A binder for this site has to cover exposed hydrophobic side chains on a set of β-strands while also accommodating the backbone groups and charged residues among them. The target is a NUDIX hydrolase from Candidatus Saccharibacteria, and the binder is a helical minibinder of 73 residues. Every structure and binding effect described here is computed, not measured.

Target sequence: MPNRNKAIIRNDKNQILLLKNKDYWDIPVGRMDQGEDIEAALLRELNEEIGVDRVVGKQLWNVVRAVKQLSYGNMMTSLMLIVYRVRLPADQIPHSCEPGAVLNWVSYEEAANRLKNKYPDSFCQAVAYLS

Starting binder: QVTLAEIEENLQKAKKTKDTKEAEDRIVELVILMSELFGSSSKEDPEDFESLIKLFDEFFDGAQKVLEKKRKQ

Predicted complex (target, then binder):
Amino acid sequence: MPNRNKAIIRNDKNQILLLKNKDYWDIPVGRMDQGEDIEAALLRELNEEIGVDRVVGKQLWNVVRAVKQLSYGNMMTSLMLIVYRVRLPADQIPHSCEPGAVLNWVSYEEAANRLKNKYPDSFCQAVAYLS
Amino acid sequence: QVTLAEIEENLQKAKKTKDTKEAEDRIVELVILMSELFGSSSKEDPEDFESLIKLFDEFFDGAQKVLEKKRKQ
């Protein structure tokens, strides 16, 4: 039942924030808890992953079905992604809250390149053309 | 129960409204409903599963177009 909230976090330099866990770059954030309000889930996960508790300019940017390989059996499933576009207020400074995780602000085109192995080609193309 | 006709009707309502927040909320609700349908059908007939995936792809394409249009307003 995999619904996931994702946040395209933009800055004034036409960059978005990516998070690397081990060997993979990704867009923050993750799964919604059962019964949790979608916007509350977004903020909770952002706080847990990058230490911020407020966003501005939140808009639903995209919804996409992604195919995910299950780690234990080469079986495939679908993820339903709800992708918001946001900015951070000036007093909200992101940092990695997970041990070993890295945050990077990258250009839209570089983000698209780093996300190729996790996201469909059409999604990566949309990321490259963020405005 | 959620039907194909209800999904399409709600997508048309999202397309027609001038209220961007309403359109977003309707699309999010539809994604959640589609997730519930996927979970139910994954335990059923493979032909029904394949038909559901085609419906999902049509829905996501339509929803993406609605969101693109709202961003221009």

In the starting model, binder helix 2 lays Ile27, Val28, Val31 and Ile32 across a patch formed by target Ile38, Leu60, Val63 and Ile82. Helix 3 brings Phe56 and Phe60 against target Arg65 and Met80. Each trial edits the incumbent, the best binder so far, and is judged against it.

With Asp57→Ser + Phe60→Ile in place, the binder is predicted to hold the target more loosely. Position 57 gives up its salt bridge to target Arg65. The ring of binder Phe60 spans target Val63, Val64, Arg65 and Met80, whereas isoleucine reaches only Val63 and Met80. Either loss could be responsible.

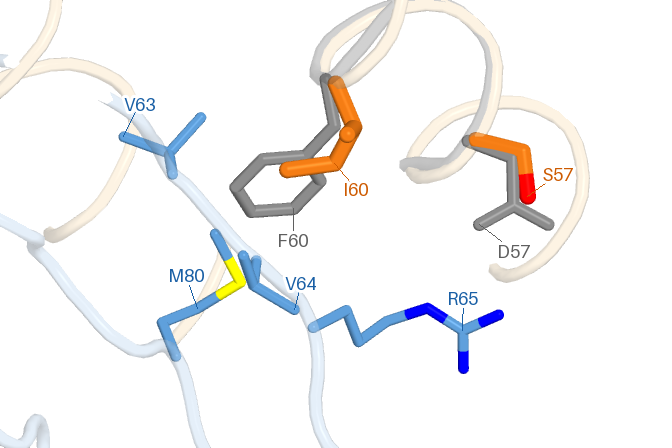
Asp57→Ser + Phe60→Ile beside target Val63, Val64, Arg65 and Met80, with old side chains gray, new ones orange and target residues blue. The close-ups each come from a single predicted structure, whose polar contacts are dashed; a bond that most other predictions lack is treated as absent in the text.

Predicted binding strength for Glu24→Val + Gly39→Tyr is far lower than for the incumbent. Binder Glu24 rests on target Leu60 and hydrogen-bonds to its backbone, while binder Gly39 grazes target Met1. The variant cannot be placed reliably, so a lost hydrogen bond and crowding by tyrosine are only possible explanations.

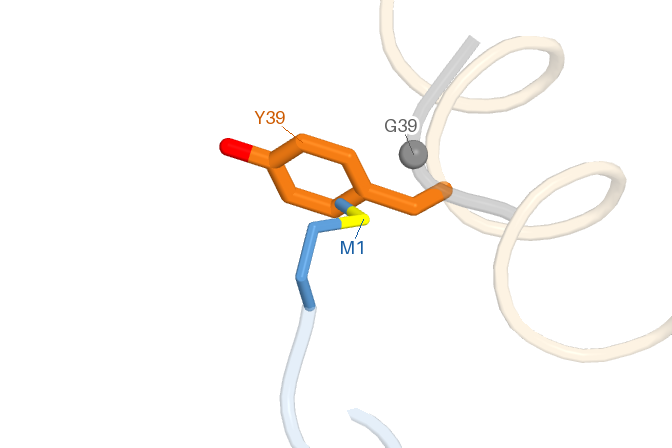
Gly39→Tyr near target Met1, with the variant laid onto the incumbent's pose.

For Leu67→Met, computed affinity is compromised. Leucine sits against target Leu60 and Asn62, and methionine keeps both while also reaching Val63. The contacts do not explain the decline, though the more flexible chain may cost more to hold still.

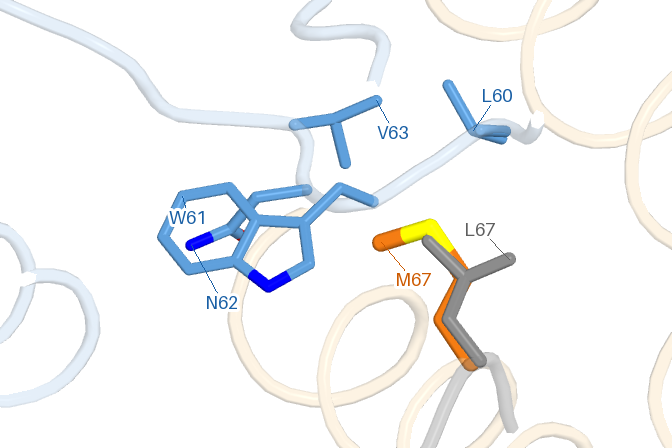
Leu67→Met beside target Leu60, Trp61, Asn62 and Val63.

The modelled interaction of the Ile27→Met variant loses strength against the incumbent. Isoleucine nestles against target Leu60 and Val63, but methionine only brushes Leu60. A compact, branched shape seems to suit this patch better than a long hydrophobic chain.

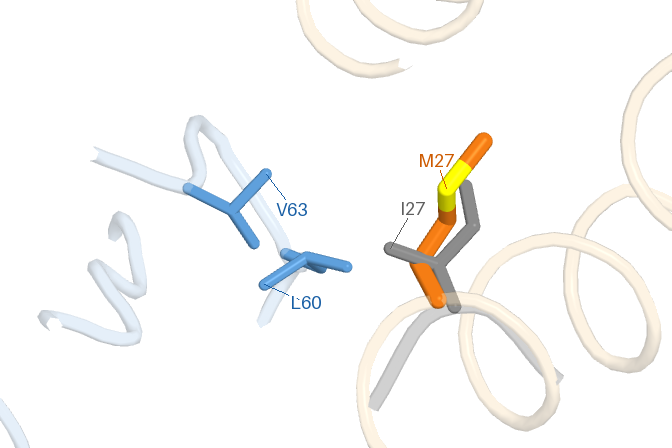
Ile27→Met beside target Leu60 and Val63.

Assessed alone, Asp57→Ser is predicted to bind less strongly than the incumbent. The salt bridge with target Arg65 disappears, and the short, neutral serine finds no lasting partner. With this edit isolated, the acid appears valuable in its own right.

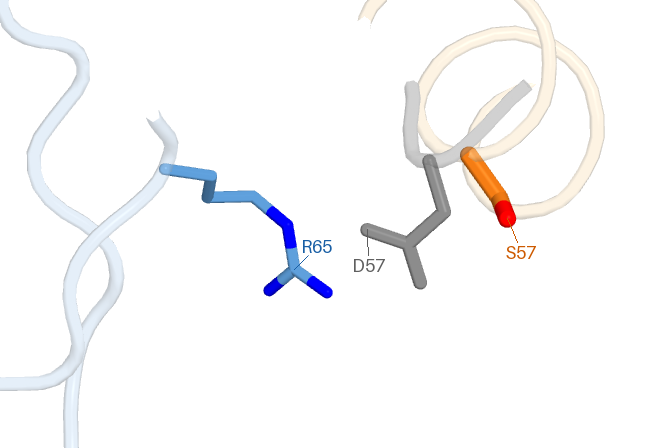
Asp57→Ser beside target Arg65.

Once Ile32→Glu is made, the binder is expected to bind about as before, and the incumbent stays. Isoleucine leans on target Ile38, while glutamate only skims target Asn3, Met32 and Ile38. That hydrophobic contact apparently contributes little, perhaps because it lies at the rim, where a charge can stay in water.

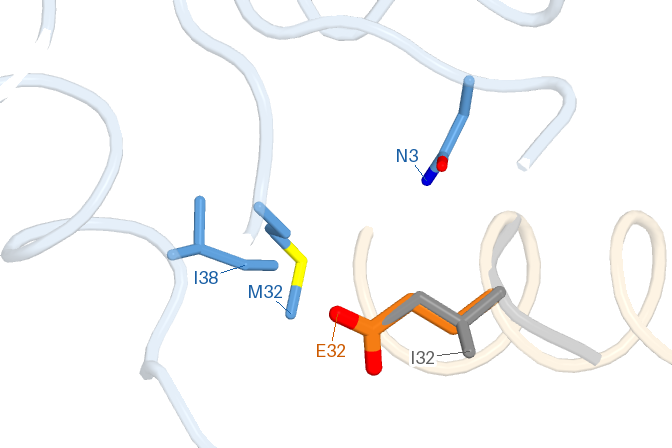
Ile32→Glu near target Asn3, Met32 and Ile38.

Computed binding strength for Ile53→Asp is higher than for the incumbent. Isoleucine merely lies against target Arg65, whereas aspartate forms a salt bridge and a backbone hydrogen bond with it. Binder Phe49 also settles onto target Met76. Pairing with the arginine's charge seems worth more here than nonpolar contact, and the edit is carried forward.

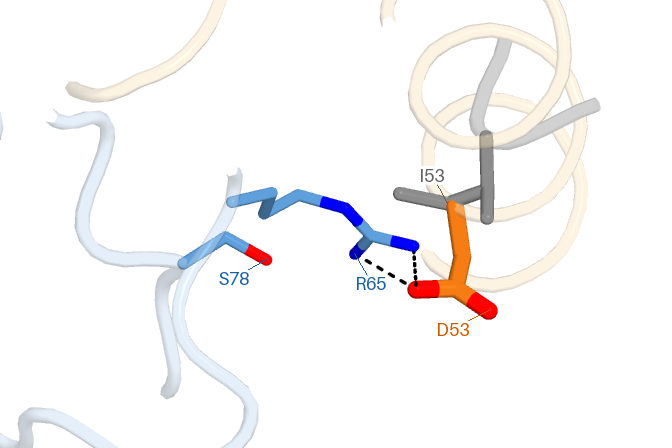
Ile53→Asp beside target Arg65 and Ser78.

For Ser40→Ile + Ser42→Tyr, predicted affinity is essentially unaltered, and neither edit is kept. Both serines lightly touch target Met75. In the variant, binder Ile40 has no stable contact, while Tyr42 meets target Met76 and binder Phe49 loses it. Binder Phe38 picks up target Ser78, but the net effect may be little more than an exchange of aromatic rings on the same methionine.

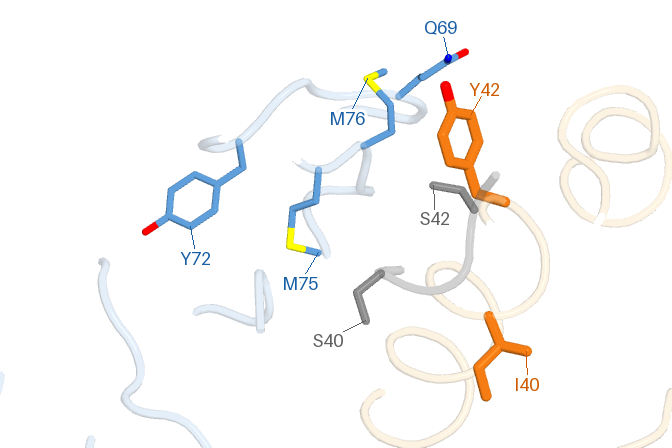
Ser40→Ile + Ser42→Tyr near target Gln69, Tyr72, Met75 and Met76.

The predicted interaction of Gln64→Glu + Leu67→Asp loses a great deal of strength, and no dependable bound arrangement emerges. In the incumbent, Gln64 hydrogen-bonds to the backbone of target Val63, and Leu67 covers target Leu60, Asn62 and Val63. Glutamate lacks the amide's hydrogen-bond donor, and aspartate would put a charge on a largely nonpolar surface, so both edits are plausible causes.

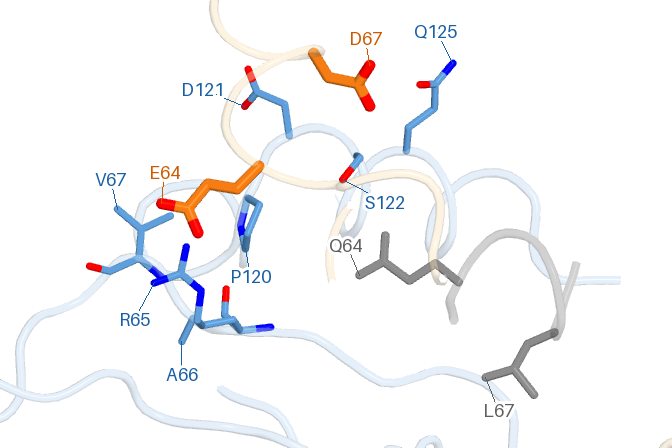
Gln64→Glu + Leu67→Asp laid onto the incumbent's pose, with target residues including Arg65, Val67, Asp121 and Ser122.

The Arg71→Leu variant is computed to bind about as strongly as the incumbent and is not retained. Arginine contacts target Trp61 and hydrogen-bonds to its backbone. Leucine loses that bond but lies against target Gln59 and Trp61, while binder Glu24 gains contact with Gln59 and a hydrogen bond to the target's Leu60 backbone. These changes may roughly cancel.

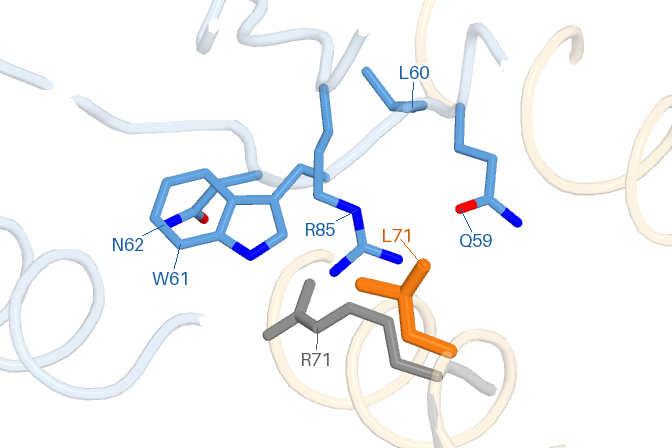
Arg71→Leu near target Gln59, Leu60, Trp61, Asn62 and Arg85.

With Ser42→Lys + Phe59→Gly in place, the binder is predicted to hold the target more tightly, and both edits are carried forward. Position 42 loses its faint touch on target Met75, and position 59 has no persistent target contact before or after, so direct contacts do not explain the gain. Elsewhere, binder Met34 reaches target Met80 and binder Leu67 leaves target Val63. The helices may settle differently, but neither edit can be credited alone.

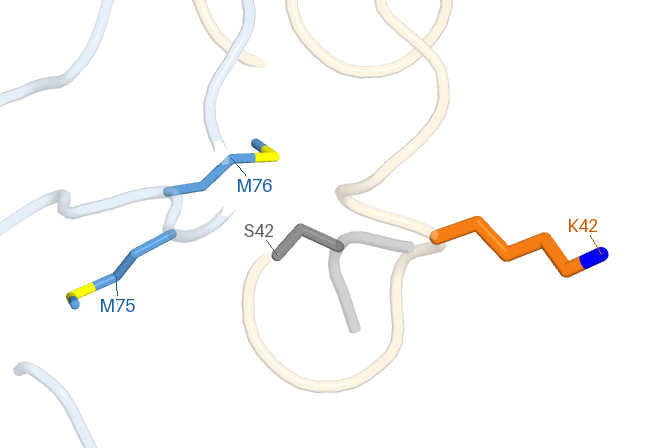
Ser42→Lys near target Met75 and Met76.

Modelled binding strength for Ala5→Lys + Gln64→Lys is lower than for the incumbent. Position 5, in binder helix 1, does not engage the target in either form. Lysine at 64 still touches target Val63 but lacks glutamine's hydrogen bond to its backbone. That is the likelier cause, although the edits are not separated and other contacts shift too.

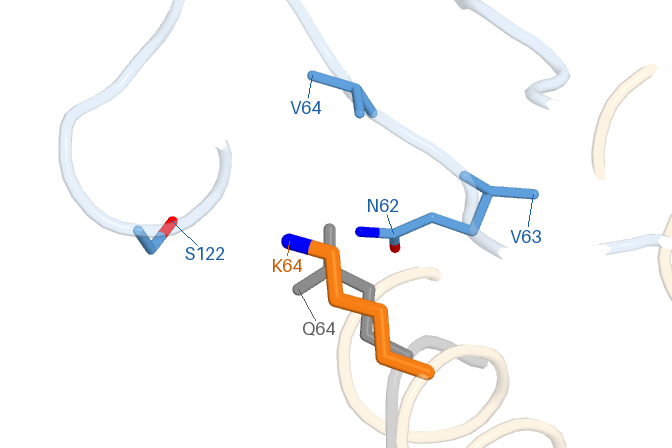
Gln64→Lys near target Asn62, Val63, Val64 and Ser122.

For Ser35→Asn + Phe49→Lys, predicted affinity is severely compromised. Asparagine keeps serine's hydrogen bond to target Asn3, but trades contact with target Pro2 for Leu79 and Met80, bonding to the latter's backbone. Lysine abandons the phenylalanine's hold on target Leu70 and Met76, and the salt bridge from binder Asp53 to target Arg65 also goes. The damage could come from either edit.

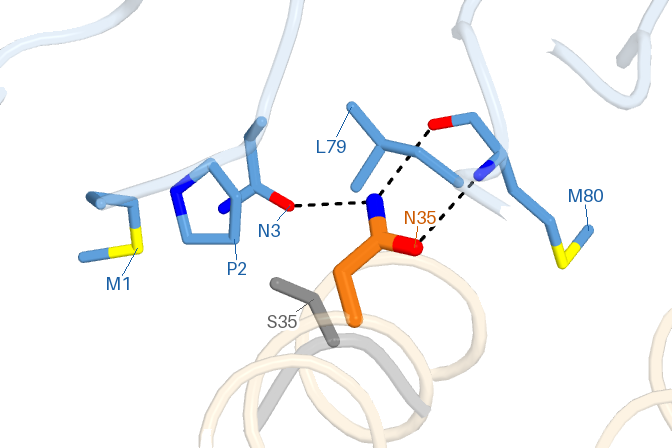
Ser35→Asn among target Met1, Pro2, Asn3, Leu79 and Met80.

The computed interaction of Ile27→Val + Asp53→Gln is weaker than the incumbent's. Valine preserves the contacts with target Leu60 and Val63. Glutamine replaces the aspartate's salt bridges, which now involve target Arg65 and Lys68, with hydrogen bonds to Arg65 and Thr77. The missing charge is the more probable cause, in keeping with aspartate's advantage over isoleucine there.

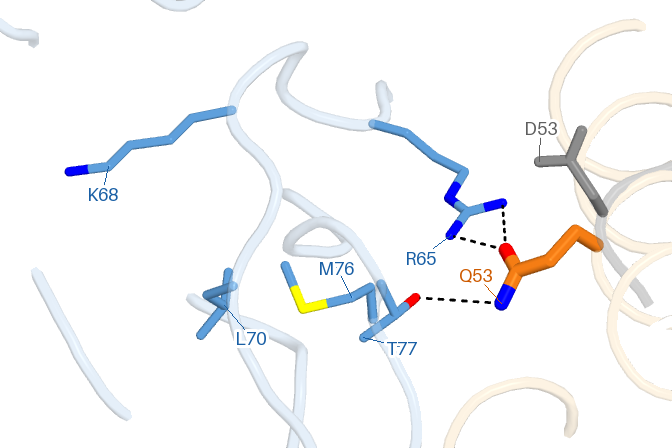
Asp53→Gln near target Arg65, Lys68, Leu70, Met76 and Thr77.

Assessed alone, Ser35→Asn is predicted to bind far less strongly than the incumbent. Asparagine again hydrogen-bonds to target Asn3 and the Met80 backbone while leaving Pro2. As in the paired trial, binder Ile27 loses target Val63 and binder Phe38 loses target Met76. The larger side chain may nudge helix 2 out of position, at a cost that an added hydrogen bond cannot repay.

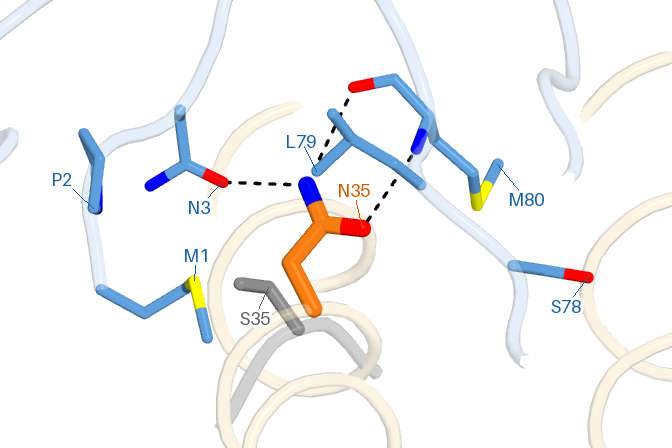
Ser35→Asn among target Met1, Pro2, Asn3, Ser78, Leu79 and Met80.

Once Phe60→Leu + Ala63→Leu is made, the binder is expected to bind much more loosely. Leucine at 60 retains target Val63, Arg65 and Met80 but not Val64, while leucine at 63 presses on target Val63, which alanine hardly reaches. On binder helix 2, Ile27, Met34 and Ser35 lose contacts as Glu24 and Val31 gain them. Removing the flat ring, adding bulk nearby, or both may disturb how the helices sit.

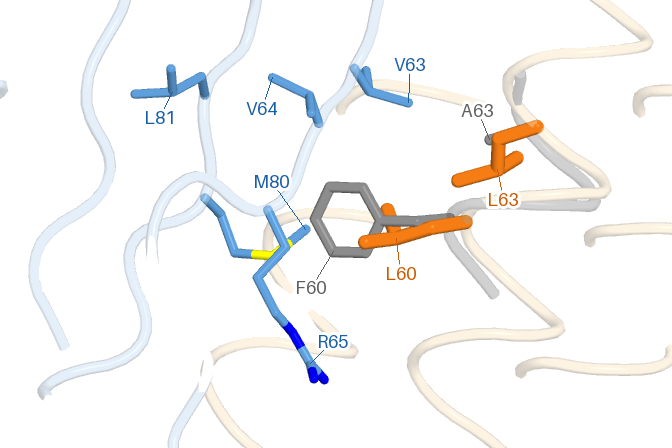
Phe60→Leu + Ala63→Leu beside target Val63, Val64, Arg65, Met80 and Leu81.

Predicted binding strength for Glu24→Gly + Phe56→Tyr is far below the incumbent's. Before the edits, binder Glu24 rests on target Leu60, and binder Phe56 on target Arg65 and Met80. The variant has no trustworthy placement from which to read new contacts. Glycine could loosen helix 2, or the tyrosine hydroxyl could be buried without a partner.

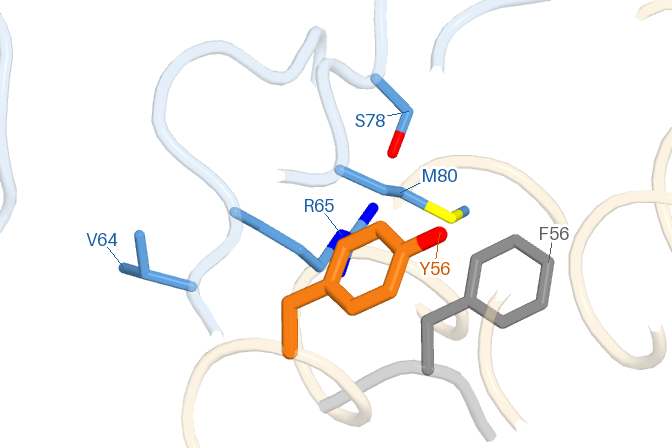
Phe56→Tyr laid onto the incumbent's pose, near target Val64, Arg65, Ser78 and Met80.

The best design overall carries Ser42→Lys + Ile53→Asp + Phe59→Gly. It is predicted to bind far better than the starting binder, and its interface is modelled with confidence.

Final binder: QVTLAEIEENLQKAKKTKDTKEAEDRIVELVILMSELFGSSKKEDPEDFESLDKLFDEGFDGAQKVLEKKRKQ

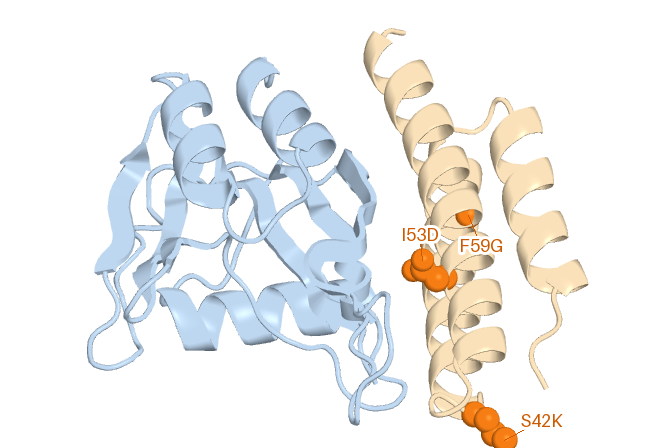
The whole final complex, with the target pale blue, the binder pale orange and the side chains that differ from the start as orange spheres.

The predictions favor a closely fitted hydrophobic face with acids beside it. Binder Asp53 and Asp57 pair with target Arg65 and Lys68, and the neutral alternatives tried fare worse. Phenylalanines at binder positions 56 and 60 cover target Arg65 and Met80, and binder Phe49 covers target Leu70 and Met76, though all are tested only in paired edits. Branched aliphatic side chains at binder positions 27 and 67 suit the surface around target Leu60 better than methionine does. Binder Val28 and Val31 extend this face, and binder Lys21 pairs with target Glu39, but these go untested.

Among the binder's polar contacts, the models favor a small serine at 35 facing target Asn3 and, less certainly, a glutamine at 64 bonded to the target's Val63 backbone. Binder Lys42 and Gly59 are favored together for reasons that remain unclear, while positions 32, 40 and 71 tolerate the substitutions tried. The changes to avoid are asparagine at 35, removal of either acid at 53 or 57, and acids at 64 and 67 together. An added contact is no assurance of better predicted binding, especially when others along the helix are lost.